# Shaping a nanobody against dual specificity protein phosphatase 23

A loop histidine, two residues from a phenylalanine, marks this site on dual specificity protein phosphatase 23 from jawed vertebrates. Around the pair lie prolines, arginines, glutamates and a second phenylalanine.

Target: MASAQPPNFSWVDPGKVAGLAMPRMTAHYQYLLNSGIKHLVTLTERKPPDHDTCPDLTLHHIKINDFCAPTFEQINRFLTIVEEANASGQAVAVHCLHGFGRTGTMLACYLVKSRKISGIDAINEIRRIRRGSIETREQEQMIVQFYQQNKV

Starting nanobody: QVQLVESGGGLVQAGGSLRLSCAASGSTSSFLVKGWYRQAPGKERELVAAIYSNGYTIYADSVKGRFTISRDNAKNTVYLQMNSLKPEDTAVYYCNFPALIPGSGVGGAEHYWGKGTPVTVSS

Predicted structure:
Amino acid sequence: MASAQPPNFSWVDPGKVAGLAMPRMTAHYQYLLNSGIKHLVTLTERKPPDHDTCPDLTLHHIKINDFCAPTFEQINRFLTIVEEANASGQAVAVHCLHGFGRTGTMLACYLVKSRKISGIDAINEIRRIRRGSIETREQEQMIVQFYQQNKV
Amino acid sequence: QVQLVESGGGLVQAGGSLRLSCAASGSTSSFLVKGWYRQAPGKERELVAAIYSNGYTIYADSVKGRFTISRDNAKNTVYLQMNSLKPEDTAVYYCNFPALIPGSGVGGAEHYWGKGTPVTVSS
Repeated sequence: MASAQPPNFSWVDPGKVAGLAMPRMTAHYQYLLNSGIKHLVTLTERKPPDHDTCPDLTLHHIKINDFCAPTFEQINRFLTIVEEANASGQAVAVHCLHGFGRTGTMLACYLVKSRKISGIDAINEIRRIRRGSIETREQEQMIVQFYQQNKV
Repeated sequence: QVQLVESGGGLVQAGGSLRLSCAASGSTSSFLVKGWYRQAPGKERELVAAIYSNGYTIYADSVKGRFTISRDNAKNTVYLQMNSLKPEDTAVYYCNFPALIPGSGVGGAEHYWGKGTPVTVSS
């Protein structure tokens, strides 16, 4: 039962939500399962290699082009997956190619909703936890727009 | 400010080899990953290969086993050895350092792109 930490893995909200770069082998998926992660959200155009070798890990494919921002629909789909999994005591991991841009954007939106903080504060916090997160102005702008849509 | 200069592209017959270089000037110690991308006419730019600061490498499936990324940190240079070239590898190749280690944790992501080096693989 080999496991290995996938590249650029870290918890943003321990036991609930983590980010990573694209997993590459069965041992990476086993690491996720051993960590309590039952759901993997894939943001790349293609599903990661060997993803089907660990059937207990549910893969959710939400394709976002590299360097692009997610749509509101994609953000809301991601957040629904997290909320439903966490309600069942399961954690979610989200990845893109390197785990910086698209991954960081989704994780910032998670913080906006879960912590009820501004888009700017969420960007700053994700960058503190996961250095290099959120790579484009369009990604930053979408996080701020998501906050505006969701503030009371 | 970092400047990236690609070199080593050109015209080559299918089955041939080329070695691309990306020389960086300025401060490069803050990059978490260094990558090669390519863009063929009428297509979106795609990742070819990347090397992380800890030495971990990744490759696009289309080039795995044929291309090798490497680096020389003393020279601030990243290489792409391209073997068994196919006409489908024809593209402009760019180096890019898509992630920085933030000094302050503030501001937008900055990308450092080279100007590109064209590669043409003839059949």

Numbering is sequential along each chain, rather than by an antibody scheme. Every structure and effect described here is a computed prediction, untested by experiment. Each mutant is made from, and compared with, the best design so far, called the parent. Mutations are always in the nanobody.

## 1. H111R

H111R, in CDR3, comes out behind in the prediction. The histidine rests against target F67, whereas the arginine mutant cannot be placed reliably. Losing a compact ring beside an aromatic partner may be the cost.

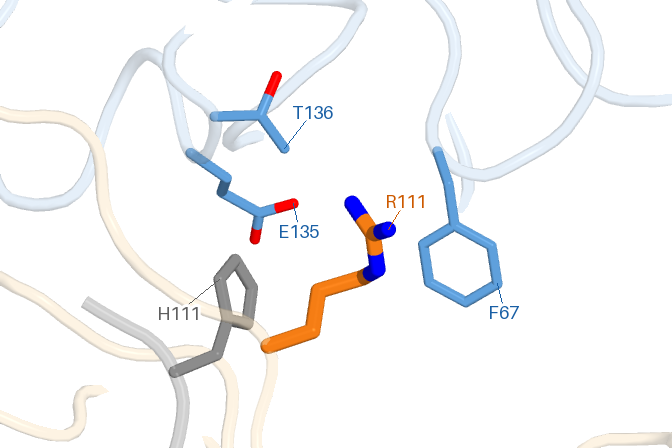
H111R near target F67 and E135, with the old side chain gray, the new one orange and target residues blue. These views use one predicted model apiece and draw its polar contacts as dashes; the text counts only contacts that most of the models share.

## 2. Y52R

With Y52R in CDR2, predicted affinity is lower. The tyrosine both touches target H98 and hydrogen-bonds to it. A flexible, charged arginine probably cannot do both jobs, though its placement is uncertain. The starting design remains the parent.

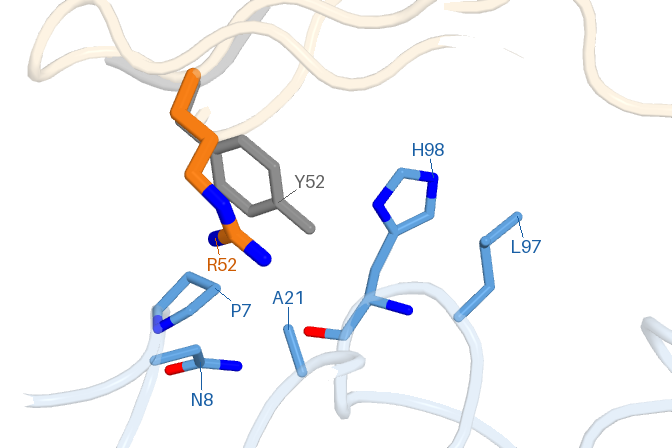
Y52R, laid onto the parent's pose, near target P7, L97 and H98.

## 3. P98L

Predicted binding is improved by P98L in CDR3. The proline only grazes target H98 and E135, while the leucine reaches target F100, a good hydrophobic match.

The pose also shifts. Nanobody L100 meets target R131, V106 meets target R127, and G107 forms a backbone-to-backbone hydrogen bond with target G132, although V33 leaves target F100. The gain may therefore reflect a repositioned loop as well as the leucine's own contact. This mutant becomes the parent.

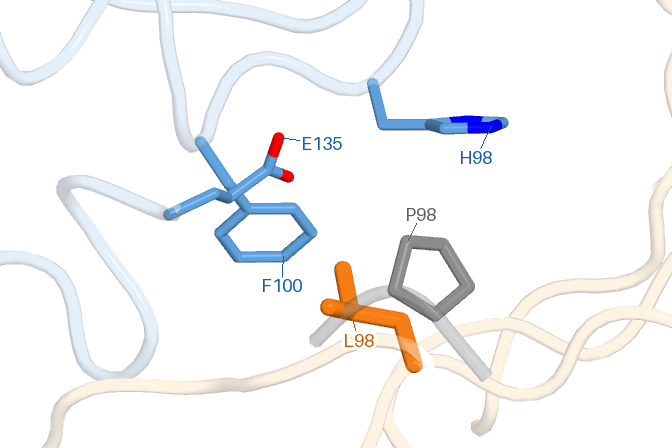
P98L beside target H98, F100 and E135.

## 4. L32H, V33A, Y56D and G108H

Together, L32H and V33A in CDR1, Y56D in CDR2 and G108H in CDR3 come out far behind in the prediction. In the parent, L32, V33 and Y56 touch target F100, H98 and P7, respectively, while G108 skims target R127. No dependable pose emerges. Stripping away hydrophobic surface is a plausible cause, but no single mutation can be blamed.

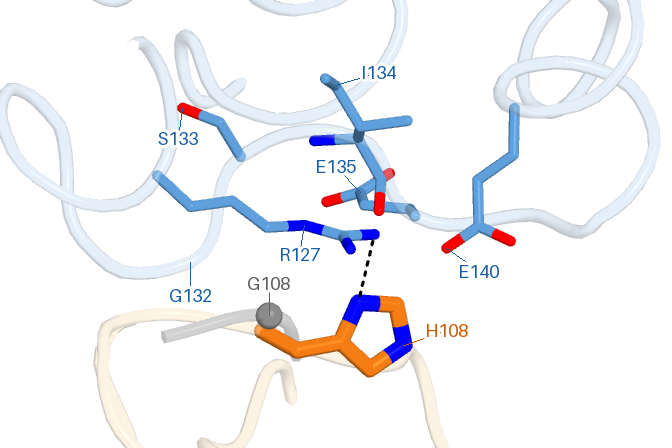
G108H near target R127, G132, S133 and E140.

## 5. H111R

On the P98L parent, H111R again reduces predicted binding. The histidine now touches target F67 and E135 and hydrogen-bonds to the latter. Arginine keeps the F67 contact and forms a salt bridge with E135. That exchange looks reasonable, so the contacts do not explain the loss.

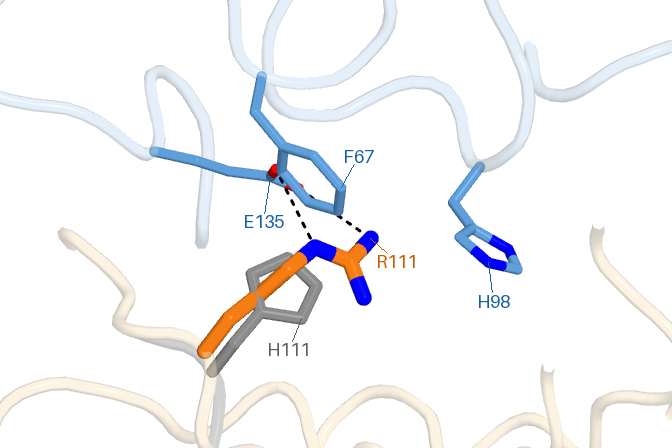
H111R among target F67, H98 and E135.

## 6. V33F

Predicted affinity is lower with V33F in CDR1. Valine touches target H98; phenylalanine reaches both H98 and F100, and framework L47 also meets target H98. The added contact does not pay off, for reasons the structure leaves unclear, and the parent keeps V33.

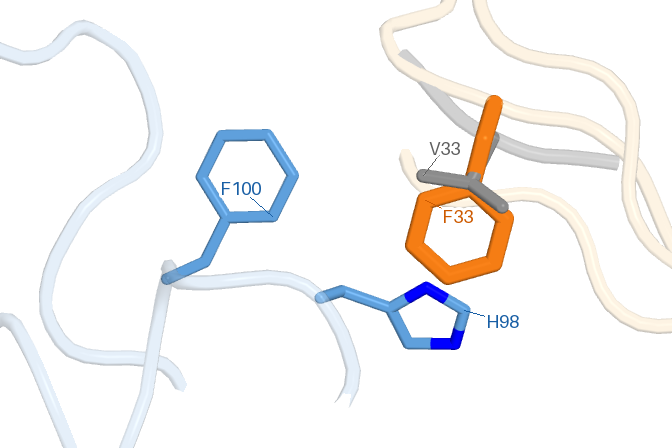
V33F beside target H98 and F100.

## 7. G108R

G108R, in CDR3, comes out ahead in the prediction and becomes the parent. The glycine only brushes target R127, G132 and S133, whereas the arginine lies against R127. Both are positive, but arginines can stack their flat ends and share aliphatic surface, which may offset the repulsion.

Other contacts change too. V33 moves from target H98 to F100, Y52 gains target P7, and V106 and W113 lose target R127 and F67, respectively.

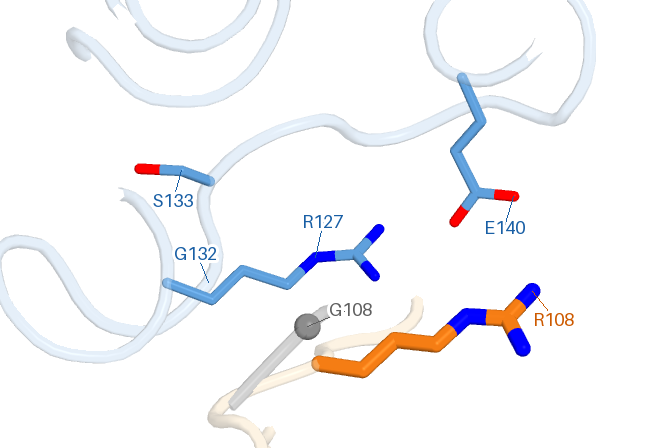
G108R near target R127, G132, S133 and E140.

## 8. I58K

The CDR2 mutation I58K sharply reduces predicted binding. Isoleucine sits against target R24, and the lysine mutant has no reliable pose. Replacing a branched hydrocarbon with a positive charge probably introduces repulsion. The like charges accepted at position 108 offer no general rule.

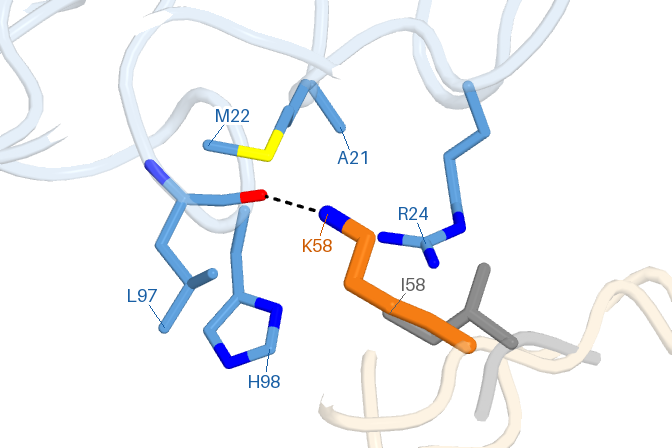
I58K near target R24, L97 and H98.

## 9. L98N, G107R, R108L and H111T

Predicted affinity is much lower when L98N, G107R, R108L and H111T are combined in CDR3. The parent's residues engage target F100, the G132 backbone, R127 and the F67/E135 pair, respectively. The model finds no convincing complex for the mutant. Disturbing so much of the loop probably removes its support, though the individual costs cannot be separated.

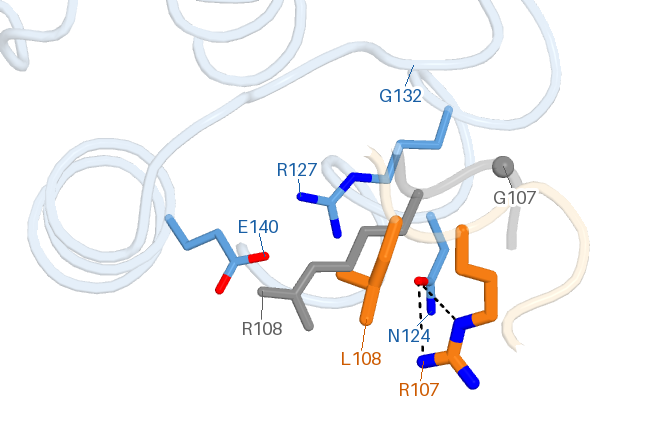
G107R and R108L near target N124, R127, G132 and E140.

## 10. V33F, I58V, Y59F and H111R

Combining V33F in CDR1, I58V and Y59F in CDR2, and H111R in CDR3 improves predicted binding, and all four are carried forward.

F33 spans target H98 and F100, where valine touched only F100. V58 keeps target R24 and adds P7. Position 59, formerly just grazing R24, now hydrogen-bonds to it through the nanobody backbone. R111 retains target F67 and replaces the hydrogen bond to E135 with a salt bridge. Elsewhere, L32 gains target R131, Y52 gains target F100, and Y56 hydrogen-bonds to the target's Q5 backbone.

V33F and H111R each fell behind alone on earlier parents, so their effects may depend on context, or the other mutations may outweigh them. None can be credited individually.

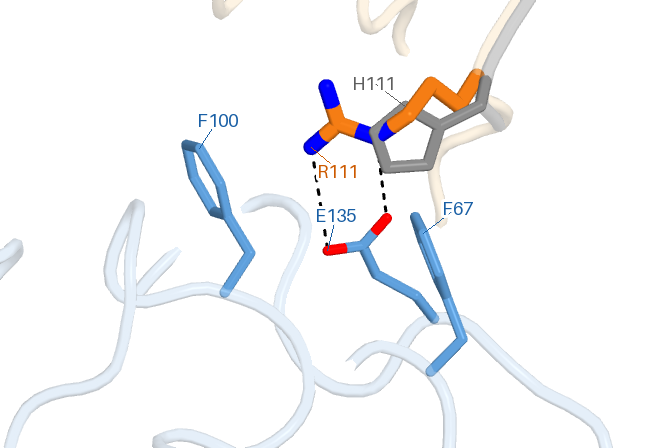
H111R among target F67, F100 and E135.

## 11. L32Y, Y56K, F59Y and L100T

The mutant carrying L32Y (CDR1), Y56K and F59Y (CDR2), and L100T (CDR3) falls far behind in the prediction. The parent's Y56 lies against target P6 and P7 and hydrogen-bonds to H28 and the Q5 backbone, a role lysine is unlikely to fill. The mutations also put at risk L32's contacts with target F100 and R131, L100's with R131, and F59's bond to R24. With no trustworthy pose, the cause remains open.

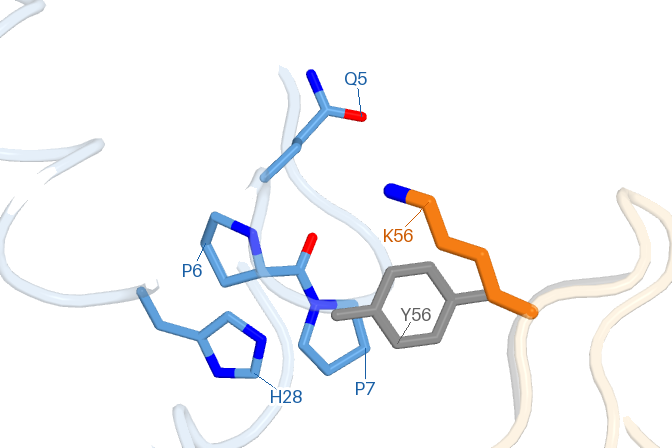
Y56K, laid onto the parent's pose, near target Q5, P6, P7 and H28.

## 12. Y52H, S53D, F59Y and L100R

Predicted binding is greatly reduced by Y52H, S53D and F59Y in CDR2 together with L100R in CDR3, and the placement becomes uncertain. Histidine may be too short to copy Y52, which touches target P7 and F100 and hydrogen-bonds to H98. L100R puts a positive charge where leucine met target R131, a residue S53 only brushes. F59Y restores a tyrosine that earlier parents tolerated, making it a less obvious suspect.

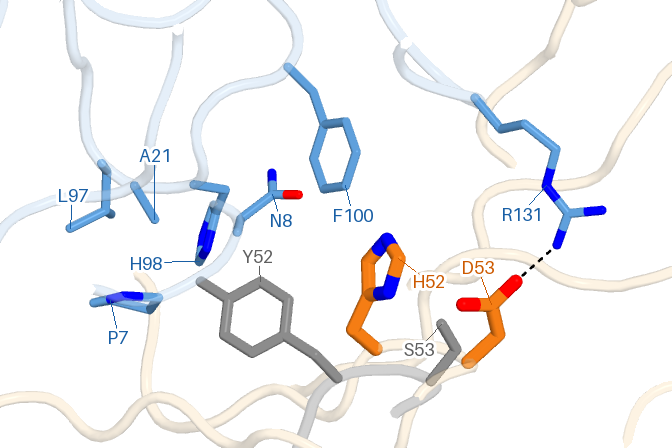
Y52H and S53D near target P7, H98, F100 and R131.

## 13. L32F

With L32F alone, predicted affinity is far lower. This CDR1 leucine fits against target F100 and R131, but the phenylalanine mutant yields no credible pose. Both side chains are hydrophobic, so shape is the likely problem. Histidine and tyrosine here also accompanied large losses, though alongside other mutations.

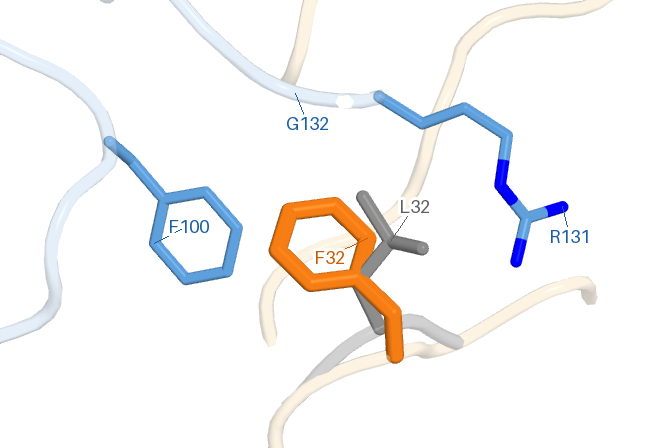
L32F, laid onto the parent's pose, near target F100, R131 and G132.

## 14. F31Y

F31Y, in CDR1, leaves predicted binding essentially unchanged. Neither ring makes a lasting target contact, so the added hydroxyl has no evident partner. F33 and Y52 lose touch with target F100 without a clear penalty. The parent is retained.

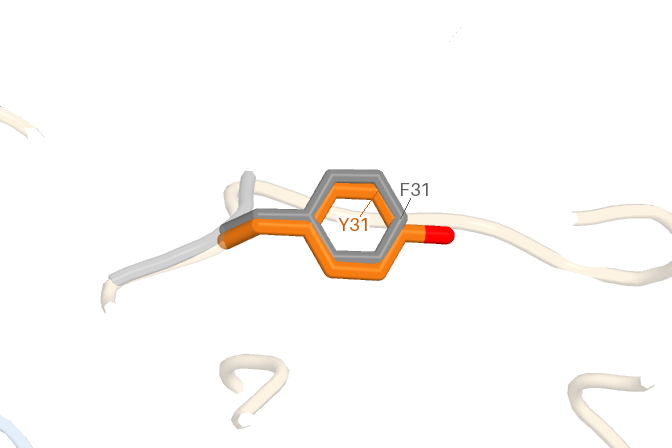
F31Y, with no target residue close enough to draw.

## 15. I101L

I101L, in CDR3, comes out about level in the prediction and is not kept. Neither isomer holds a steady contact with the target, which probably explains why moving the side-chain branch matters little.

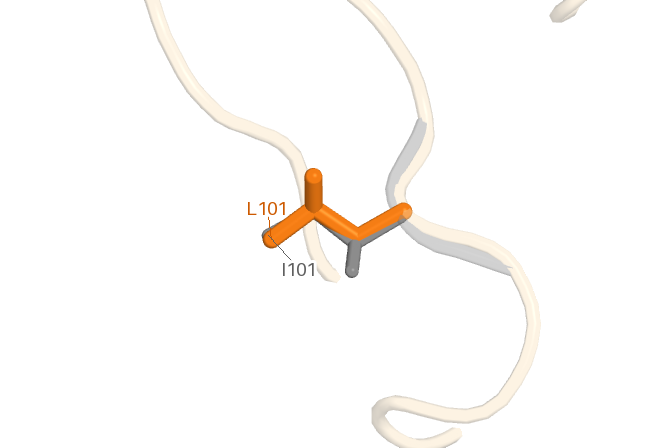
I101L, with no target residue near enough to show.

## The resulting design

The best design is mutant 10, which differs from the start by V33F, I58V, Y59F, P98L, G108R and H111R. Its predicted affinity is far higher, and its interface is modelled with confidence.

Final nanobody: QVQLVESGGGLVQAGGSLRLSCAASGSTSSFLFKGWYRQAPGKERELVAAIYSNGYTVFADSVKGRFTISRDNAKNTVYLQMNSLKPEDTAVYYCNFLALIPGSGVGRAERYWGKGTPVTVSS

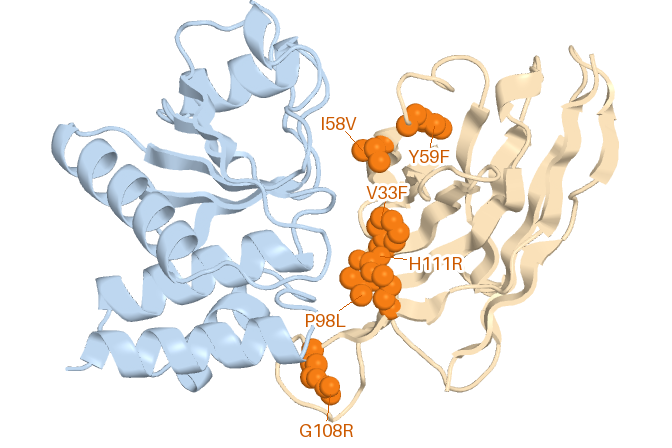
The whole final complex, with the target pale blue, the nanobody pale orange and side chains that differ from the start as orange spheres.

## What this target wants

The predictions favor hydrophobic and aromatic cover over target H98 and F100. Leucines at nanobody positions 32 and 98 meet F100, F33 spans both residues, and Y52 and framework Y37 hydrogen-bond to H98. Toward the target's N-terminus, Y56 supplies a ring for the prolines and hydrogen bonds to Q5 and H28. A branched hydrophobic side chain at 58 suits target R24, which also bonds to the backbone at 59.

In CDR3, the favored arrangement places L100 against target R131, G107 against the target's G132 backbone and R108 along target R127. R111 links target F67 and E135, but like F33 it comes out ahead only in combination.

The predictions argue against a ring at 32, arginine at 52, lysine at 58, and replacing several contact residues at once with polar or charged ones. Conservative changes at 31 and 101, which lack steady target contacts, offer little.